Side-chain requirements for a nanobody against an archaeal sterol carrier protein

A surface that mixes hydrocarbon with charge asks two things of a binder: it must shield nonpolar side chains from water, and it must leave the neighbouring polar groups either solvated or suitably paired. The site considered here, on a sterol carrier protein from an uncultured archaeon, poses this problem. It is largely helical, and it presents leucines, a methionine and aromatic rings alongside lysines, an aspartate, a threonine and a glutamine.

The target sequence is: MKEVLDNLVEKVNKRIADDEKYKKKLNDVVKTVLVQFDQDKFYNFKLDKGQISPVSKGEVEADIRIQVPFETFNKIMNKETDALTAYFEKKLQIKASLMDKLLLQDLLK

The starting nanobody sequence is: QVQLVESGGGLVQAGGSLRLSCAASGFTISLRIMYWYRQAPGKEREWVAAIVVLPNETEYADSVKGRFTISRDNAKNTVYLQMNSLKPEDTAVYYCYVYYKEDYWGQGTQVTVSA

The predicted pose of the binder on its target:
């Protein structure tokens, strides 16, 4: 579980680092993300000044809260489905502002 | 083939209204975030509005809040931008945009607001 999330964070960090204009757009953005896999597996990380922190285990207060079955998460990572489809099928739950949902869509391109 | 076709642009006097349409094909808009952008002469393209599939999840650039309304008709697979209280500063080419596996842009529709 954590390894798949670590790989995603590394990929997004590399994309941000390779695009100075995009990194500058994120300079004022500070967001904490909580990911809940299945019922009881919690991981968290922070987007801060155009960099995503290492993934930590545990439940924290977060601006963006995502609940998803780990199998569904893997399907999204493998491009067998996408996050919006999973959301509308009720397989993915997300608690975030619309602006933060737009931020996630942009980061996860 | 994913395709976005904008229409409804034109010339209007300041204070007037226009309604833009974005007809989509090759995908279902009800499962996507749909966007409007605009580009004024000599400026970079800027975000205007976004709508997520469920009703009432909309967001706007500060410069258009309270004047513009994004909406959709899922049966027609079409997104709209209602533009009220138009200002000369709103003069631009307006683009519909979606990310669906990759970026797709419409060809744009010209909006010109005269003083």
């Amino acid at each position: 579980m954590k390894e798949v999330l670590d790989n995603l964070v590394e990929k997004v960090n590399k994309r941000i680092a390779d695009d100075e204009k995009y990194k500058k757009k994120l300079n004022d953005v500070v967001k904490t993300v909580l990911v809940q896999f299945d019922q009881d597996k919690f991981y968290n990380f922070k987007l801060d000044k155009g960099q995503i922190s290492p993934v930590s285990k545990g439940e924290v207060e977060a601006d963006i809260r995502i609940q998803v079955p780990f199998e569904t998460f893997n399907k999204i990572m493998n491009k067998e489905t996408d996050a919006l489809t999973a959301y509308f099928e009720k397989k993915l739950q997300i608690k975030a502002s619309l602006m933060d949902k737009l931020l996630l869509q942009d980061l996860l391109k | 083939q994913v395709q976005l076709v904008e229409s409804g642009g034109g010339l209007v006097q300041a204070g007037g209204s226009l309604r833009l349409s974005c007809a989509a094909s090759g995908f279902t808009i009800s499962l996507r975030i749909m966007y409007w952008y605009r580009q004024a002469p000599g400026k970079e393209r800027e975000w205007v509005a976004a709508i997520v599939v469920l009703p009432n999840e909309t967001e706007y650039a500060d410069s258009v809040k309270g004047r513009f309304t994004i909406s959709r008709d899922n049966a027609k697979n079409t997104v709209y931008l209602q533009m009220n209280s138009l200002k000369p500063e709103d003069t631009a080419v307006y683009y519909c945009y979606v990310y669906y596996k990759e970026d797709y842009w419409g060809q744009g529709t010209q909006v010109t607001v005269s003083a």

Residues are numbered sequentially along each chain, not by an antibody convention. Every gain, loss and neutral result described here, like every structure, is a computational estimate and not a measurement. Each design introduces one mutation into the parent, meaning the best design up to that point, and is compared with it.

(1) Tyr99Arg replaces a tyrosine in the binder's CDR3 that lies against target Lys109. With this mutation applied, binding is predicted to be greatly reduced. The variant cannot be placed reliably on the target, so its contacts are unknown. Losing the ring and bringing a positive charge close to a lysine may both contribute.

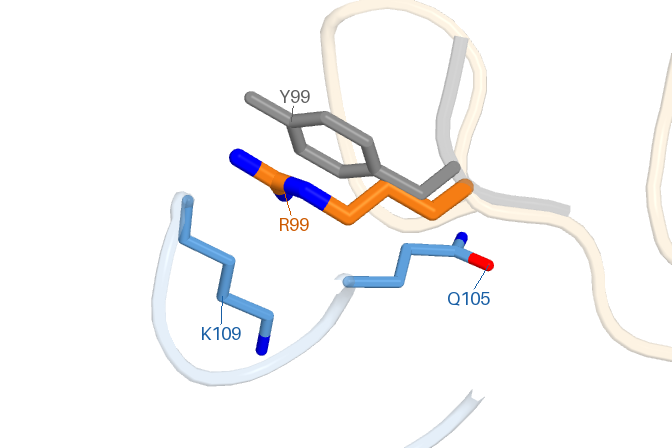
Tyr99Arg beside target Gln105 and Lys109, with the old side chain in gray, the new one in orange and target residues in blue. Throughout, dashed lines are the polar contacts of just the one model drawn; some don't hold up in repeat predictions, and the text doesn't count them.

(2) Glu57Trp alters a CDR2 glutamate that rests on target Leu98 and forms a salt bridge with target Lys101. With the tryptophan, the modelled hold of the binder on the target loosens sharply. No dependable complex emerges, and the cause could be the missing charge pair, the bulk of the indole, or both.

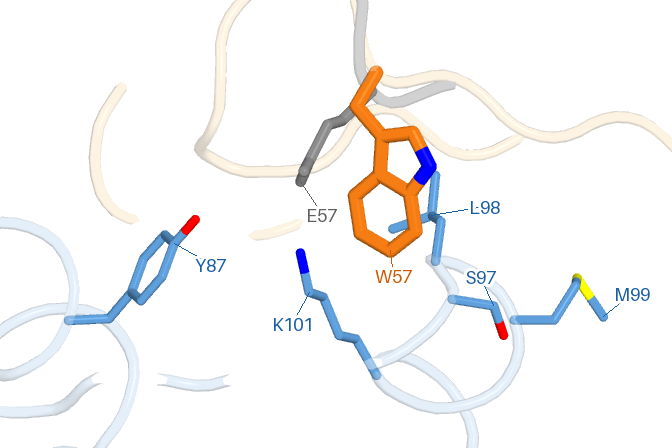
Glu57Trp, superimposed on the parent's pose, with target Tyr87, Ser97, Leu98, Met99 and Lys101.

(3) Arg32Glu reverses the charge of a CDR1 residue that pairs with target Asp82. Applied to this binder, it is predicted to be highly detrimental to binding. The bound arrangement becomes uncertain, but a plausible reading is that attraction gives way to repulsion between carboxylates. The starting design remains the parent.

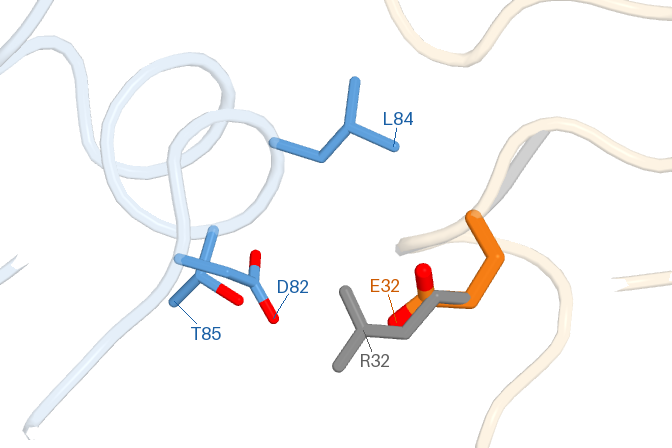
Arg32Glu, laid onto the parent's pose, with target Asp82, Leu84 and Thr85.

(4) Pro55Glu replaces a CDR2 proline that has no consistent contact with the target. With this mutation applied, binding is expected to be enhanced, and the design becomes the parent. Glu55 forms a hydrogen bond with target Tyr87 and lies against target Phe88. The longer side chain probably helps by bringing an acceptor within reach of the tyrosine hydroxyl, although freeing the backbone from the proline ring may also matter.

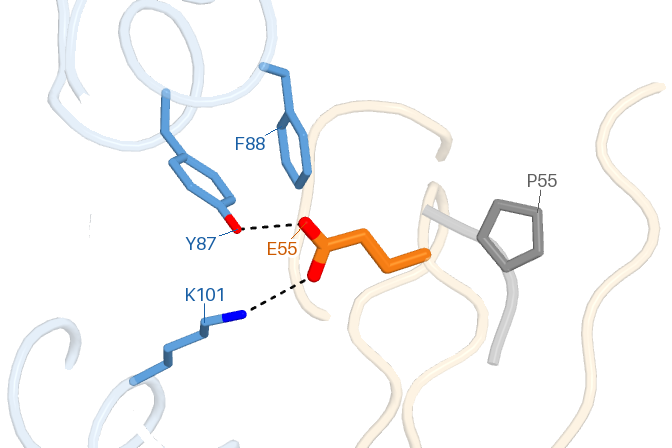
Pro55Glu with target Tyr87, Phe88 and Lys101.

(5) Asp103Leu substitutes a hydrocarbon side chain for the CDR3 aspartate that forms a salt bridge with target Lys109. With the leucine, the computed hold on the target loosens greatly, and the mutation is discarded. No trustworthy binding geometry is found. This design alone cannot distinguish the cost of losing the salt bridge from that of placing a nonpolar group beside a charge.

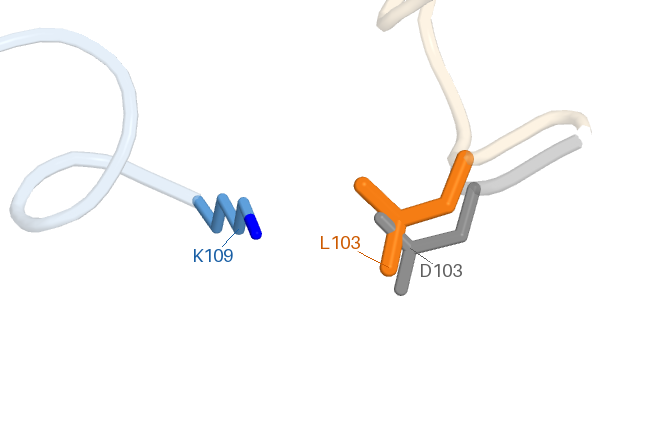
Asp103Leu with target Lys109.

(6) Val52Leu lengthens a CDR2 side chain that sits against target Phe88 and Leu98. Applied to this binder, it is predicted to be beneficial, and it joins Pro55Glu in the parent. Leu52 keeps the same partners, while binder Tyr35 gains a hydrogen bond to target Gln105. The extra carbon may fill the nonpolar space more completely and subtly adjust how the two proteins meet.

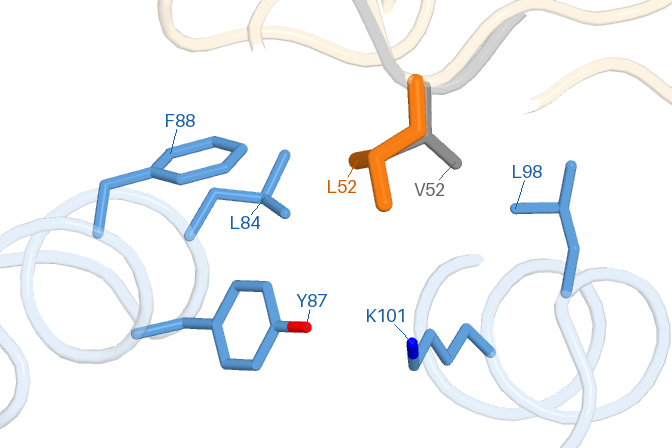
Val52Leu among target Leu84, Tyr87, Phe88, Leu98 and Lys101.

(7) Asp103Thr puts a small, neutral, polar residue in place of the CDR3 aspartate paired with target Lys109. With this mutation applied, predicted binding is roughly maintained, and the parent is kept. Thr103 only grazes the lysine, so the salt bridge appears dispensable here. The result with leucine may therefore reflect its shape or nonpolar character, though the two mutations are made in different parents.

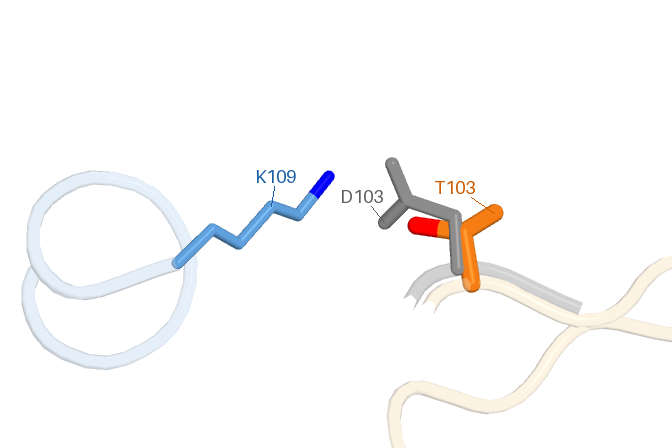
Asp103Thr with target Lys109.

(8) Ser30Tyr places an aromatic ring at a CDR1 position where serine scarcely reaches target Phe88. With the tyrosine, the modelled hold is essentially unchanged, and serine stays. Tyr30 does settle against Phe88, which shows that an added contact need not improve a design. The packing may only just repay the cost of immobilizing a large side chain.

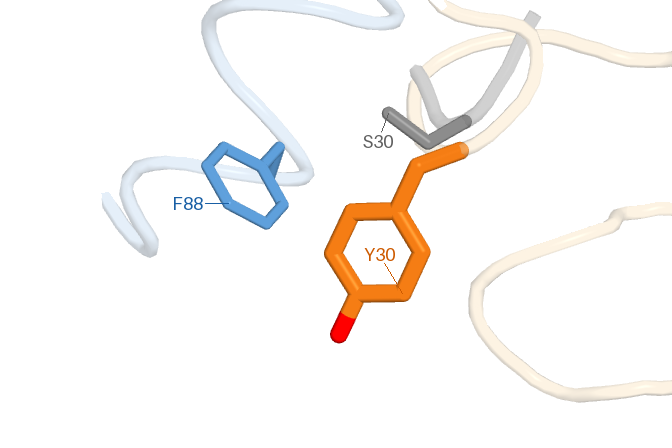
Ser30Tyr with target Phe88.

(9) Thr58Ile changes a CDR2 threonine that has only glancing contact with target Leu98. Applied to this binder, it is predicted to be about neutral for binding, and it is not retained. Ile58 is just as marginal in its contact with the leucine. Added hydrophobicity presumably offers little where the side chain hardly meets the target.

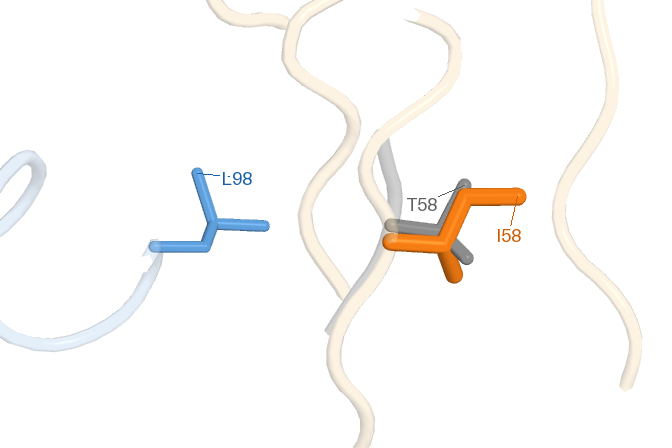
Thr58Ile with target Leu98.

(10) Tyr99Ser removes the CDR3 ring that, in the current parent, lies against both Gln105 and Lys109 of the target. With this mutation applied, binding is expected to be reduced, so tyrosine is kept. Ser99 merely brushes the two residues. Although it retains a hydroxyl, serine is probably too short to replace the broad surface of the ring.

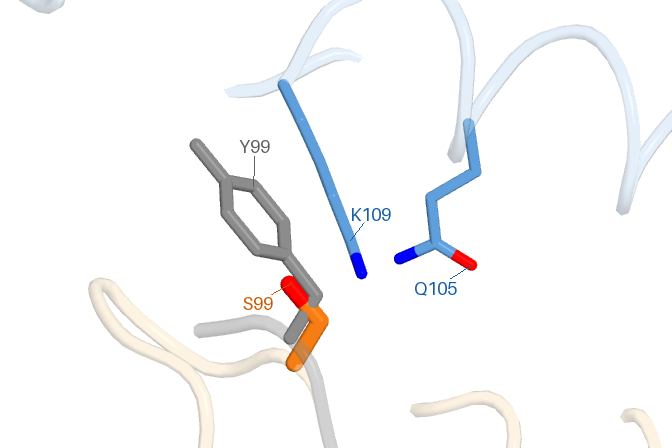
Tyr99Ser with target Gln105 and Lys109.

(11) Leu31Arg introduces a charge at a CDR1 position where leucine contacts target Phe88. With the arginine, the computed hold on the target is much the same, and the parent stands. Arg31 also lies against Phe88. Its methylene chain or flat guanidinium group can plausibly stand in for leucine, suggesting that this contact does not demand a purely nonpolar residue.

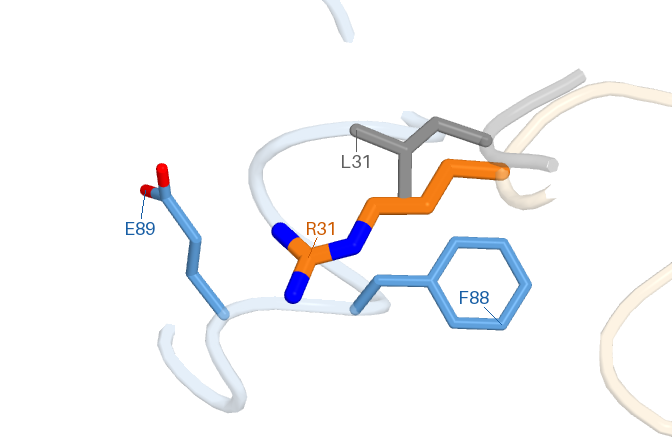
Leu31Arg with target Phe88 and Glu89.

(12) Tyr35Trp enlarges a CDR1 residue that rests on target Leu102 and forms a hydrogen bond with target Gln105. Applied to this binder, it is predicted to be detrimental, and it is not carried forward. Trp35 still meets Leu102, but the hydrogen bond disappears, as does the packing of binder Tyr99 against Gln105. The indole lacks the phenolic hydroxyl, and its bulk may disturb the arrangement around the glutamine.

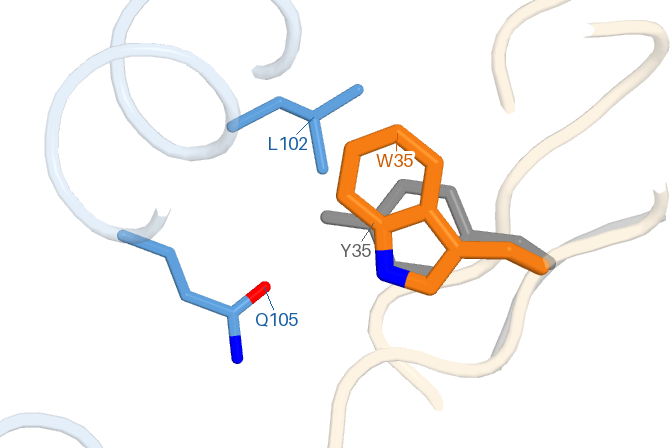
Tyr35Trp with target Leu102 and Gln105.

(13) Tyr99Thr puts a short, branched side chain in place of the CDR3 ring spanning target Gln105 and Lys109. With this mutation applied, modelled binding is reduced, and the parent is unchanged. Thr99 preserves the contact with Gln105 but gives up Lys109. Like serine, it seems too small to cover both partners.

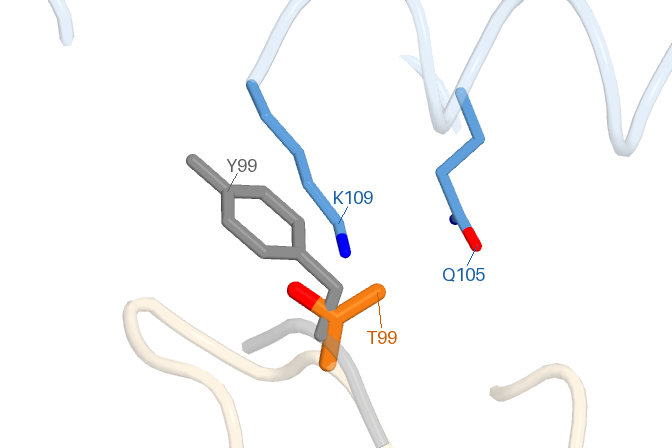
Tyr99Thr with target Gln105 and Lys109.

(14) Arg32Gly deletes a CDR1 side chain that now makes a hydrogen bond to target Thr85 as well as its salt bridge to Asp82. With the glycine, the predicted hold loosens, and arginine stays. Gly32 has only faint contact with target Leu84 and Phe88. Elsewhere, binder Glu44 loses its salt bridge to target Lys21, and binder Glu55 no longer packs against target Tyr87. Removing the arginine, or making the loop more flexible, may thus shift the wider interface.

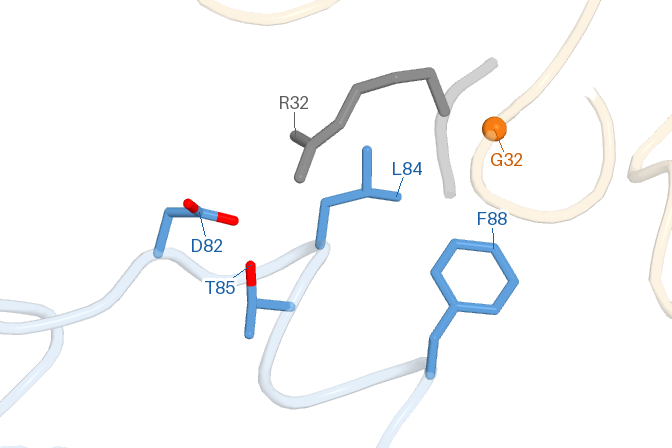
Arg32Gly with target Asp82, Leu84, Thr85 and Phe88.

(15) Tyr99Gln exchanges the CDR3 ring lying on target Gln105 and Lys109 for a flexible amide. Applied to this binder, it is predicted to be detrimental to binding, and it is set aside. Gln99 forms a hydrogen bond with Gln105 and contacts Lys109, while binder Asp103 loses its salt bridge to that lysine. Since Asp103Thr is tolerated, that loss is unlikely to be the whole explanation. Reaching both partners appears insufficient without the rigid, flat surface of tyrosine.

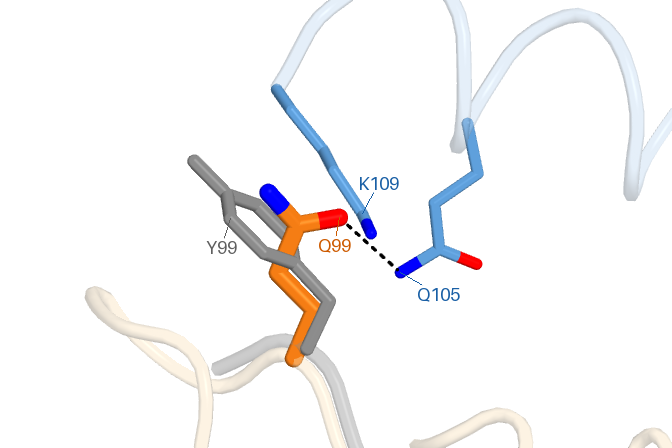
Tyr99Gln with target Gln105 and Lys109.

(16) Ile33Leu moves the branch point of a CDR1 side chain that touches target Leu84 and Leu102. With this mutation applied, binding is expected to be largely maintained, and isoleucine remains. Leu33 keeps both contacts and also reaches target Gln105. The two isomers probably supply equivalent nonpolar volume, with the extra contact adding little.

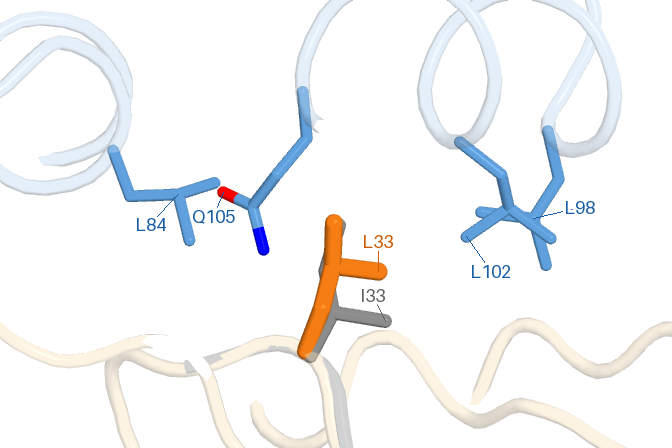
Ile33Leu among target Leu84, Leu98, Leu102 and Gln105.

(17) Leu31Asn places a small amide at the CDR1 position where leucine lies against target Phe88. With the asparagine, the modelled hold on the target tightens, and this design becomes the parent. Asn31 still contacts Phe88, and binder Glu55 loses its packing against target Tyr87, so the contacts do not explain the gain. An effect on loop conformation or solvation is possible.

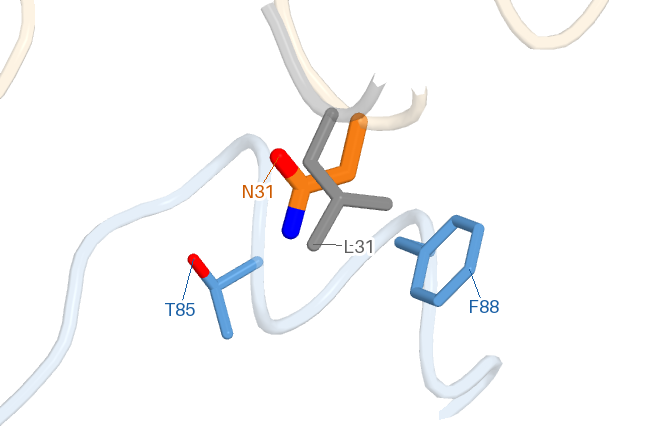
Leu31Asn with target Thr85 and Phe88.

(18) Arg32Met substitutes a long, uncharged side chain for the CDR1 arginine, which in this parent pairs with Asp82, lies against Leu84 and forms a hydrogen bond with Thr85 of the target. Applied to this binder, it is predicted to be detrimental, and arginine is retained. Met32 makes neither polar interaction and only skims Leu84. Together with the glutamate and glycine variants, this suggests that the position depends on the charged, hydrogen-bonding guanidinium group and that length alone is not enough.

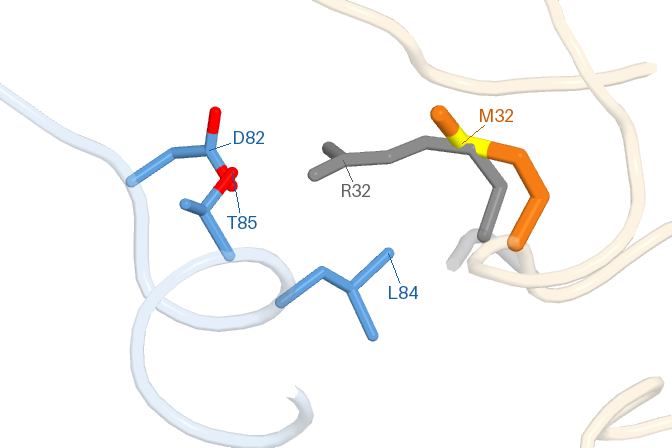
Arg32Met with target Asp82, Leu84 and Thr85.

(19) Ser30Glu adds a negative charge where the CDR1 serine lightly touches target Phe88. With this mutation applied, predicted binding is approximately maintained, and the parent is kept. Glu30 stays at the fringe of Phe88, and binder Leu52 loses its contact with target Leu98 at no evident net cost. As with tyrosine, the result suggests a peripheral position that is tolerant of different chemistry.

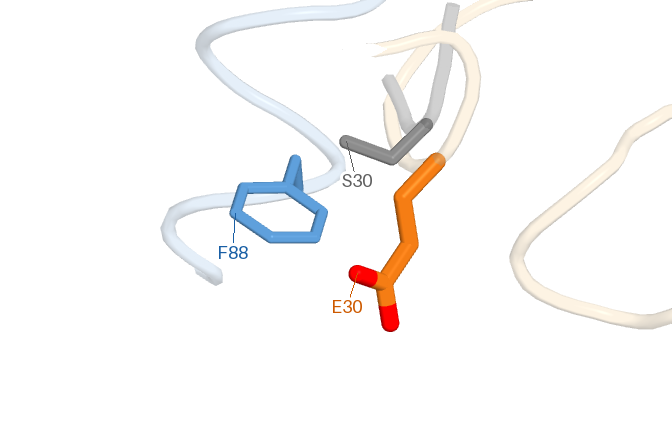
Ser30Glu with target Phe88.

The best design overall is design 17, which combines Leu31Asn, Val52Leu and Pro55Glu. It is predicted to bind far better than the starting nanobody, and its interface is modelled with confidence.

Its sequence is: QVQLVESGGGLVQAGGSLRLSCAASGFTISNRIMYWYRQAPGKEREWVAAILVLENETEYADSVKGRFTISRDNAKNTVYLQMNSLKPEDTAVYYCYVYYKEDYWGQGTQVTVSA

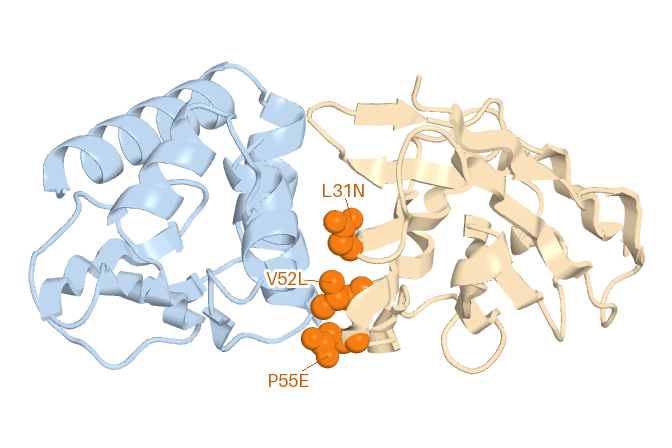
The whole final complex, with the target in pale blue, the binder in pale orange and the side chains introduced by Leu31Asn, Val52Leu and Pro55Glu as orange spheres.

The predictions favor a binder that covers the nonpolar part of this site with well-fitted side chains. Binder Ile33, Tyr35 and Ala50 gather around target Leu102, with Ile33 also reaching Leu84, while binder Leu52 and Leu54 meet target Leu98 and Phe88, respectively. Leucine is preferred to valine at position 52, and either isoleucine or leucine serves at 33. Binder Trp47 and Glu59 cover target Met99, although their importance is untested, as is that of Ala50 and Leu54.

Around this patch, the predictions favor specific polar and aromatic partners: arginine at binder position 32 for target Asp82 and Thr85, glutamate at 55 for Tyr87, glutamate at 57 for Lys101, tyrosine at 35 for Gln105, and tyrosine at 99 across Gln105 and Lys109. Binder Glu44 and Tyr97 add untested polar links to target Lys21 and Lys109. Asparagine is the best residue tried at position 31, for reasons the contacts leave open.

The changes to avoid, on these predictions, are removing or reversing the charge of binder Arg32, trading the Tyr99 ring for a small or flexible side chain, and introducing tryptophan at 35 or 57. Position 103 accepts aspartate or threonine but disfavors leucine. The substitutions tried at 30 and 58 make little difference, and extra contact with the target is not in itself a sign of stronger predicted binding.